The surface that this binder covered on the HicB-like antitoxin domain-containing protein of Sutterella wadsworthensis ran from a set of strands, across neighboring loops, to a helical flank. It mixed aromatic and aliphatic side chains with acidic ones. The binder, a 92-residue minibinder, lay against it mainly through its third and fourth helices. All structures here were modeled, so every effect on binding is a prediction rather than a measurement.

Target sequence: MRYPVAVWEEDKGAFSASVPDLPGAITMGSSLKELESMVKEAAEGWMECVFDLKEVIPLPSTVEHHLADPFYADAFWMLIDLPRERFTTPTP

Starting binder, the first running best: MRELFRRLSEINERYAREARESGDYVGAGRKFASALVELAEEYEEEFPEVVQYITDPIFMTRKAVRGGNKHVRQILEATPMHILTVRRRFMR

This is the structural model for those sequences.
């Protein structure tokens, strides 16, 4: 399942990232390749924690939806495929 | 390591409460980021691998301060999940 990731370019070629649908899934990387790996790790850890708390993992919203929040106005965007299905309780 | 995560959570709770009570999320956010820098410096030698994940909320808070009270509130409210995911990574 694909989640939008907000990315900001920082000083000295570093990047920061946040997954808006998963509040607290944040990371930094020294390249876009490293950032993509670090974001997947942060988001999977986030999903695992929510699953263990017996809570529902949020479904992804669109980039367009998140751009309504000025916090993301200057972000770059990527889409990452996250294994949400591994961290969900089967629907009765 | 338990003490590190206890202090991290306590710092987050303290400044989230200060922000709610004062309405000054930007001011509380600046104090939160400064407190996390000090915490990271205290534990850098003992747990350098954990400290690198403390820099994520420091950075995101400083970015959010530029966006105003709403953005700092978003970060302060999301940080408990970040803390939980990091704690779970290192203390499973």
């Amino acid at each position: 399942m694909r989640y939008p990731v907000a990315v900001w370019e920082e000083d000295k070629g570093a990047f920061s990232a946040s997954v808006p649908d998963l509040p607290g899934a944040i990371t930094m990387g020294s390249s876009l390749k490293e950032l993509e790996s670090m974001v997947k790790e942060a988001a999977e850890g986030w999903m695992e924690c929510v699953f263990d708390l017996k809570e529902v993992i949020p479904l992804p919203s669109t980039v367009e939806h998140h751009l309504a929040d000025p916090f993301y106005a200057d972000a770059f965007w990527m889409l990452i495929d996250l294994p949400r299905e591994r961290f969900t309780t089967p629907t009765p | 390591m338990r003490e590190l995560f206890r202090r991290l959570s306590e710092i987050n709770e303290r400044y989230a409460r200060e922000a709610r009570e004062s309405g000054d999320y930007v001011g509380a956010g600046r104090k939160f980021a400064s407190a996390l820098v000090e915490l990271a410096e205290e534990y850098e030698e003992e747990f350098p691998e954990v400290v690198q994940y403390i820099t994520d909320p420091i950075f995101m808070t400083r970015k959010a301060v530029r966006g105003g009270n709403k953005h700092v509130r978003q970060i302060l409210e999301a940080t408990p999940m970040h803390i939980l995911t990091v704690r779970r990574r290192f203390m499973r």

## Design 1: D56→Y + H82→V

With the binder edits D56→Y + H82→V, predicted binding was weaker than for the start. D56, on helix 3, had rested against the target's strand residues I26 and T27. H82, on helix 4, had touched target G24 and I26 and hydrogen-bonded to the G24 backbone. Valine's side chain cannot make that bond, and tyrosine needs much more room than aspartate, but the model found no reliable placement for this variant and neither edit could be singled out.

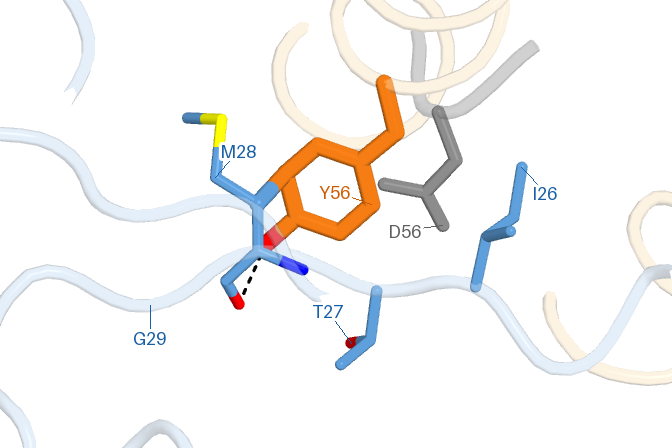
D56→Y, with the old side chain in gray, the new one in orange, and target I26, T27, M28 and G29 in blue. These views use one predicted model apiece and draw its polar contacts as dashes; the text follows the consensus of the predictions, so the two can differ.

## Design 2: K63→L + M81→Y

The pair K63→L + M81→Y sent computed binding far down. Both original residues had leaned on target aromatics: K63, on helix 3, against W8 and F71, and M81, on helix 4, against W46. Lysine and methionine have flexible, unbranched chains that can lie along a ring, a fit their replacements may have lacked. The new complex was too uncertain to show which edit mattered.

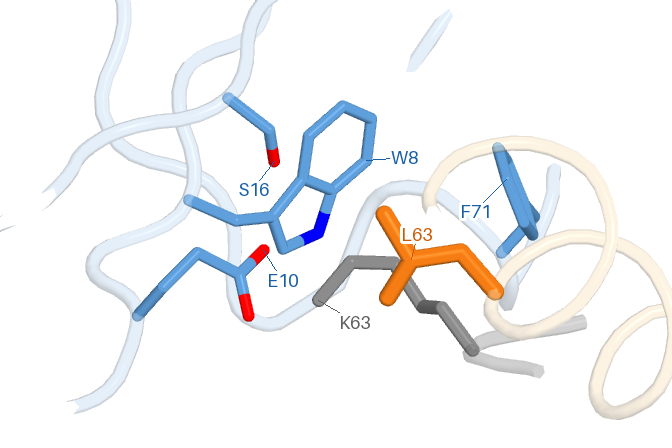
K63→L beside target W8, E10, S16 and F71.

## Design 3: F59→S + R88→M

After F59→S + R88→M, predicted affinity was about the same, and the start remained the running best. On helix 3, F59 had covered target E10, S16 and M28, which serine hardly reached. On helix 4, R88 had formed salt bridges with target E48 and D52; methionine gave these up but stayed against E48 and C49. The lost contacts may have been worth little, though the two edits could also have offset each other.

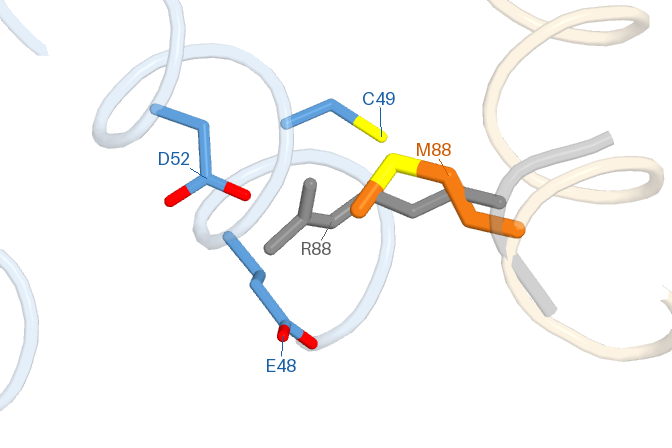
R88→M with target E48, C49 and D52.

## Design 4: K63→F

K63→F alone made the design far less likely to bind, by the model. A phenylalanine might seem a natural partner for target W8 and F71, the rings that lysine had touched, yet no dependable binding arrangement emerged. The site may need a slender side chain, a positive charge near target E10, or both.

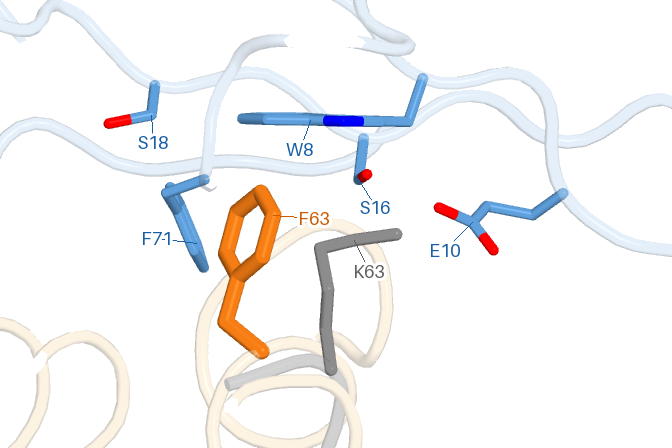
K63→F laid onto the earlier design's pose, near target W8, E10, S16, S18 and F71.

## Design 5: K70→R + H82→Y

For K70→R + H82→Y, both on helix 4, predicted affinity was lower. Binder K70 had no consistent contact with the target, and arginine preserved its charge. Suspicion therefore fell more on the loss of H82, with its hydrogen bond to the target's G24 backbone, but the edits were not separated and the variant could not be placed with confidence.

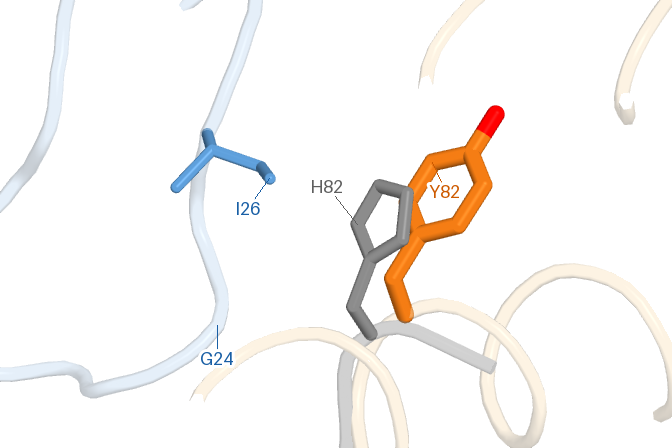
H82→Y next to target G24 and I26.

## Design 6: G67→V

Computed binding went up with G67→V, which became the running best. The glycine on helix 3 had made no lasting contact, whereas valine reached the target's loop residues P70 and F71. Other contacts appeared too: binder P57 with target I26, binder M60 with target A17, and closer packing of binder H71 against target D69. Valine probably helped by covering a nonpolar patch that glycine, having no side chain, could not reach.

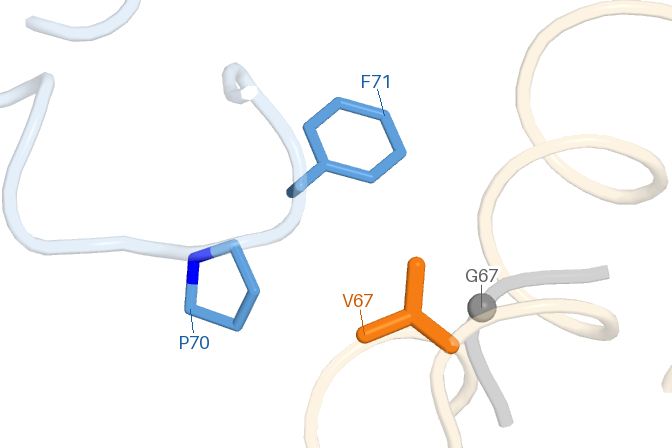
G67→V alongside target P70 and F71.

## Design 7: R88→N

R88→N, made with V67 in place, left predicted binding essentially unchanged and was not kept. In the running best, arginine had touched target C49 and formed a salt bridge with target D52. The shorter asparagine only grazed C49, and binder T85 lost its contacts with target W46 and C49. As in design 3, the charge seemed dispensable, perhaps because water competes well with salt bridges at a protein's surface.

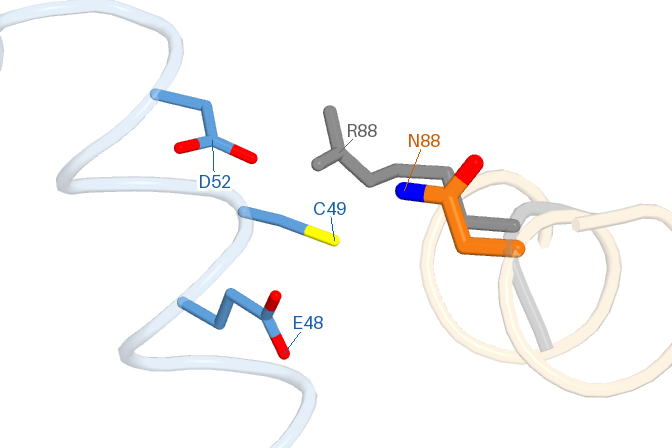
R88→N near target E48, C49 and D52.

## Design 8: H71→A

With H71→A, predicted affinity was far lower. This histidine on binder helix 4 had hydrogen-bonded to target D69 while nestling against the loop formed by D69, P70 and F71. Alanine offers neither a polar group nor a broad ring, and the model no longer settled on a trustworthy complex. The histidine likely anchored the binder to this loop.

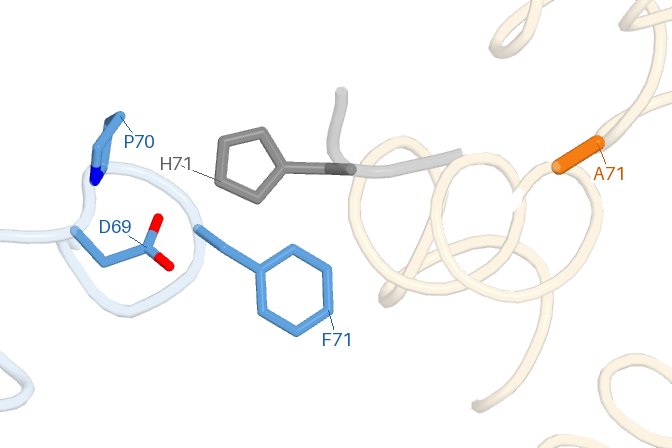
H71→A laid onto the earlier design's pose, with target D69, P70 and F71.

## Design 9: L84→V

L84→V made predicted binding much weaker. Leucine had reached from helix 4 to C49 on the target's helical flank, while the variant had no reliable pose to inspect. Valine is also hydrophobic, but it is shorter and branches next to the backbone, which suits helices less well. Lost reach or a less stable helix could explain so large an effect from a single carbon.

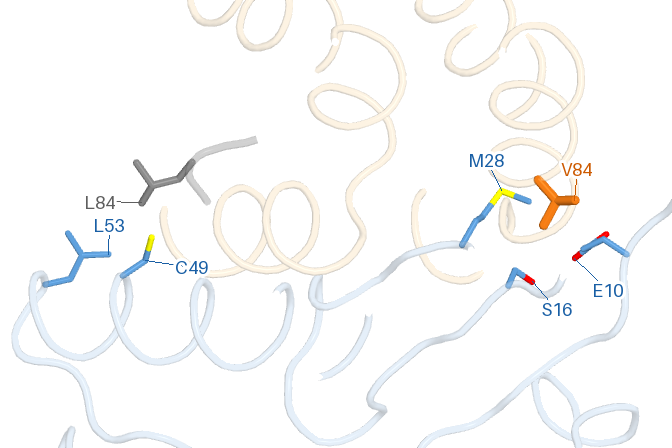
L84→V laid onto the earlier design's pose, with target residues including C49 and L53.

## Design 10: D56→A

The design carrying D56→A was more likely to bind, by the model, and took over as the running best. Alanine kept aspartate's contacts with target I26 and T27. Around it, binder Q52 gained a hydrogen bond to the target's M28 backbone, binder T55 met M28, and binder F59 met target S16. A small, helix-friendly side chain plausibly let helix 3 settle onto the strands without the cost of burying a charge.

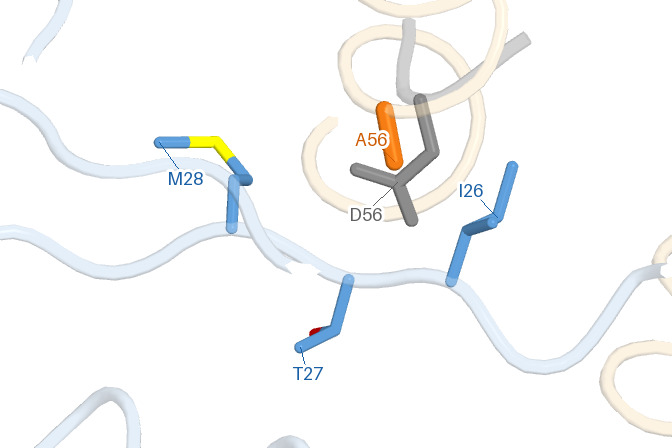
D56→A facing target I26, T27 and M28.

## Design 11: P57→F

Computed binding went down with P57→F. Both proline and phenylalanine at this helix 3 position touched target I26, and binder A56 even added a contact with target M28. The contacts did not explain the decline, a reminder that touching more of the target need not improve a prediction.

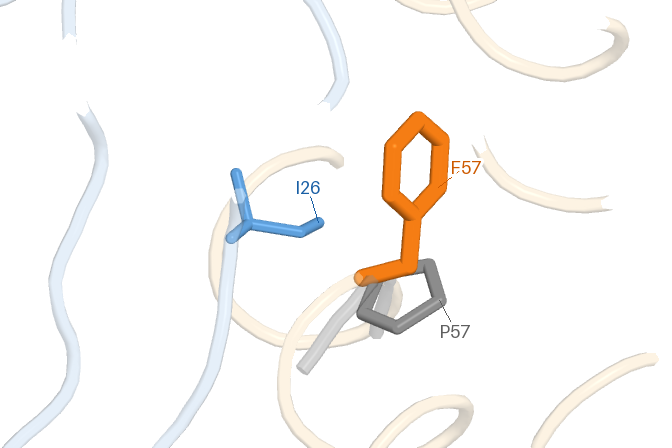
P57→F beside target I26.

## Design 12: V67→A + H82→F

Together, V67→A + H82→F left predicted affinity about level, so the running best stood. Valine had lain against target P70 and F71, but alanine merely brushed F71. Phenylalanine retained histidine's packing with target G24 and I26, minus the hydrogen bond. Binder Q52, F59 and A64 also lost their respective links to target M28, S16 and F71. A loss at position 67 might have masked a gain at 82, but the pair could not establish that.

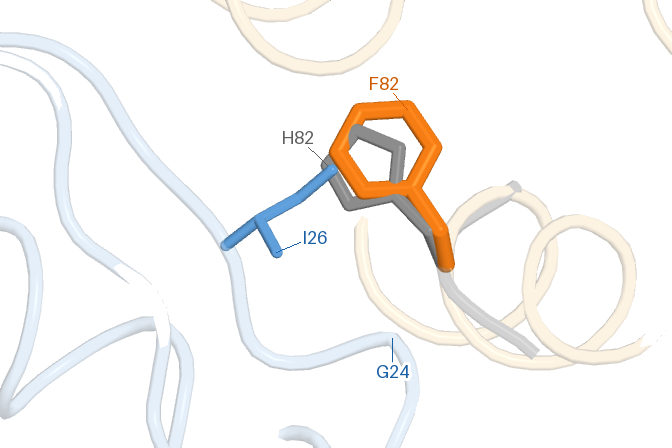
H82→F with target G24 and I26.

## Design 13: Y53→R

Y53→R gave stronger predicted binding and joined V67 and A56 in the running best. The tyrosine on helix 3 had rested on target M38 and hydrogen-bonded to target E41. Arginine kept the M38 contact and made a salt bridge with E41, although binder Q52 lost its bond to the target's M28 backbone. A long chain with a positive tip appeared well matched to a methionine beside a glutamate.

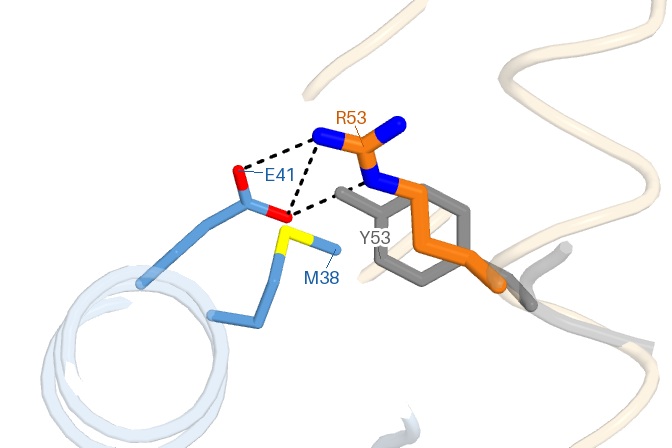
Y53→R near target M38 and E41.

## Design 14: K63→Q + M81→W

Under K63→Q + M81→W, computed binding dropped steeply, and the binder's placement became uncertain. In the running best, K63 had a salt bridge to target E10 as well as its contacts with W8 and F71, while binder M81 sat against target W46 and V50. Glutamine removed the charge and tryptophan added rigid bulk. Either could have hurt; position 81 was never edited without 63, so its own role stayed unresolved.

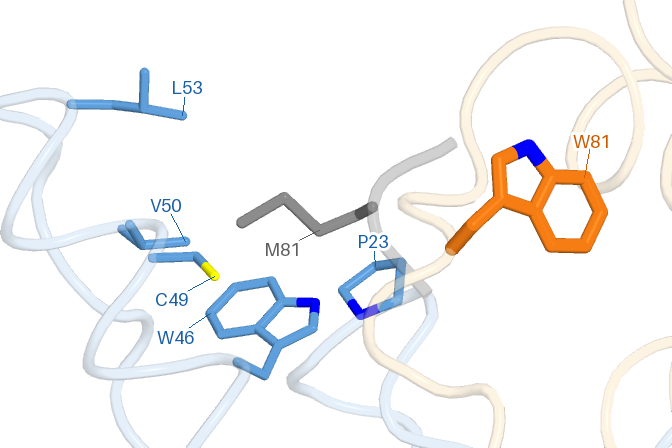
M81→W laid onto the earlier design's pose, among target P23, W46, C49, V50 and L53.

## Design 15: P57→L + H82→F

Predicted affinity was higher with P57→L + H82→F, and both edits were carried forward. Leucine only skimmed target I26, where proline had made firmer contact. F82 covered target G24 and I26 without histidine's backbone bond. Nearby, binder R53 left target M38 and gained packing and a hydrogen bond with target T27, while binder Q52 traded a hydrogen bond to target E34 for contact with M28.

Replacing proline may have relaxed helix 3, but design 11 showed that its removal was not sufficient in itself. F82 may also have suited the nonpolar patch beneath it. Neither edit was tested alone, so the credit belonged to the pair.

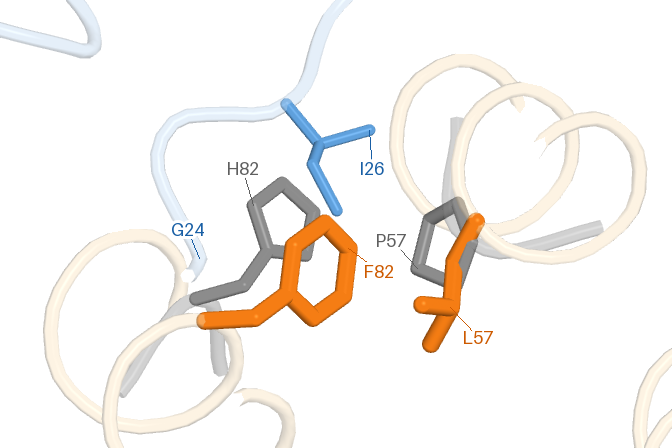
H82→F and P57→L around target G24 and I26.

## Design 16: T55→N

T55→N made the design less likely to bind, by the model. Threonine on helix 3 had pressed against target M28, which asparagine scarcely met. Binder A56 lost target I26, binder F59 shifted from target M28 to W8 and S16, and binder K63 switched its salt bridge from target E10 to D74. Asparagine lacks threonine's methyl group, and a poorer fit against methionine may have shifted the helix.

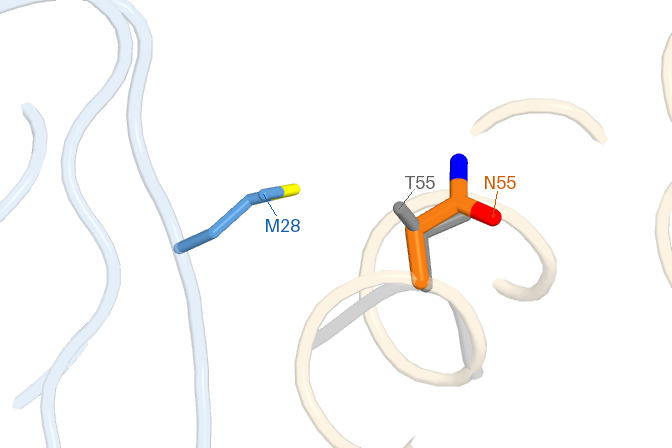
T55→N next to target M28.

## The overall best

Design 15 finished as the overall best, carrying Y53→R + D56→A + P57→L + G67→V + H82→F. Its predicted binding was far stronger than that of the start, and its interface was modeled with confidence.

Final sequence: MRELFRRLSEINERYAREARESGDYVGAGRKFASALVELAEEYEEEFPEVVQRITALIFMTRKAVRVGNKHVRQILEATPMFILTVRRRFMR

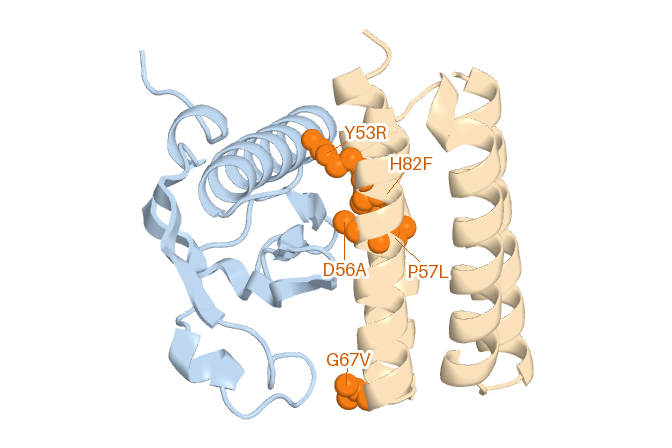
The whole final complex, with the target in pale blue, the binder in pale orange, and side chains that differ from the start as orange spheres.

## What this target wants from a binder

Along binder helix 3, the predictions favored a small, uncharged alanine at 56 over target I26 and T27, threonine at 55 against target M28, and arginine at 53 near target E41. They also favored lysine at 63 beside target W8, E10 and F71, and a nonpolar valine at 67 reaching target P70.

On helix 4, they favored histidine at 71 for the target's D69 loop and leucine at 84 for target C49. Phenylalanine at 82, over target G24 and I26, was favored together with leucine at 57. Methionine remained the cautious choice at 81 against target W46, whereas position 88 tolerated losing its charge.

The single edits to avoid most, by the model, were K63→F, H71→A and L84→V, followed by P57→F and T55→N. Added bulk or hydrophobicity was no general recipe: the predictions favored side chains whose length, shape and charge matched the patch of target they faced.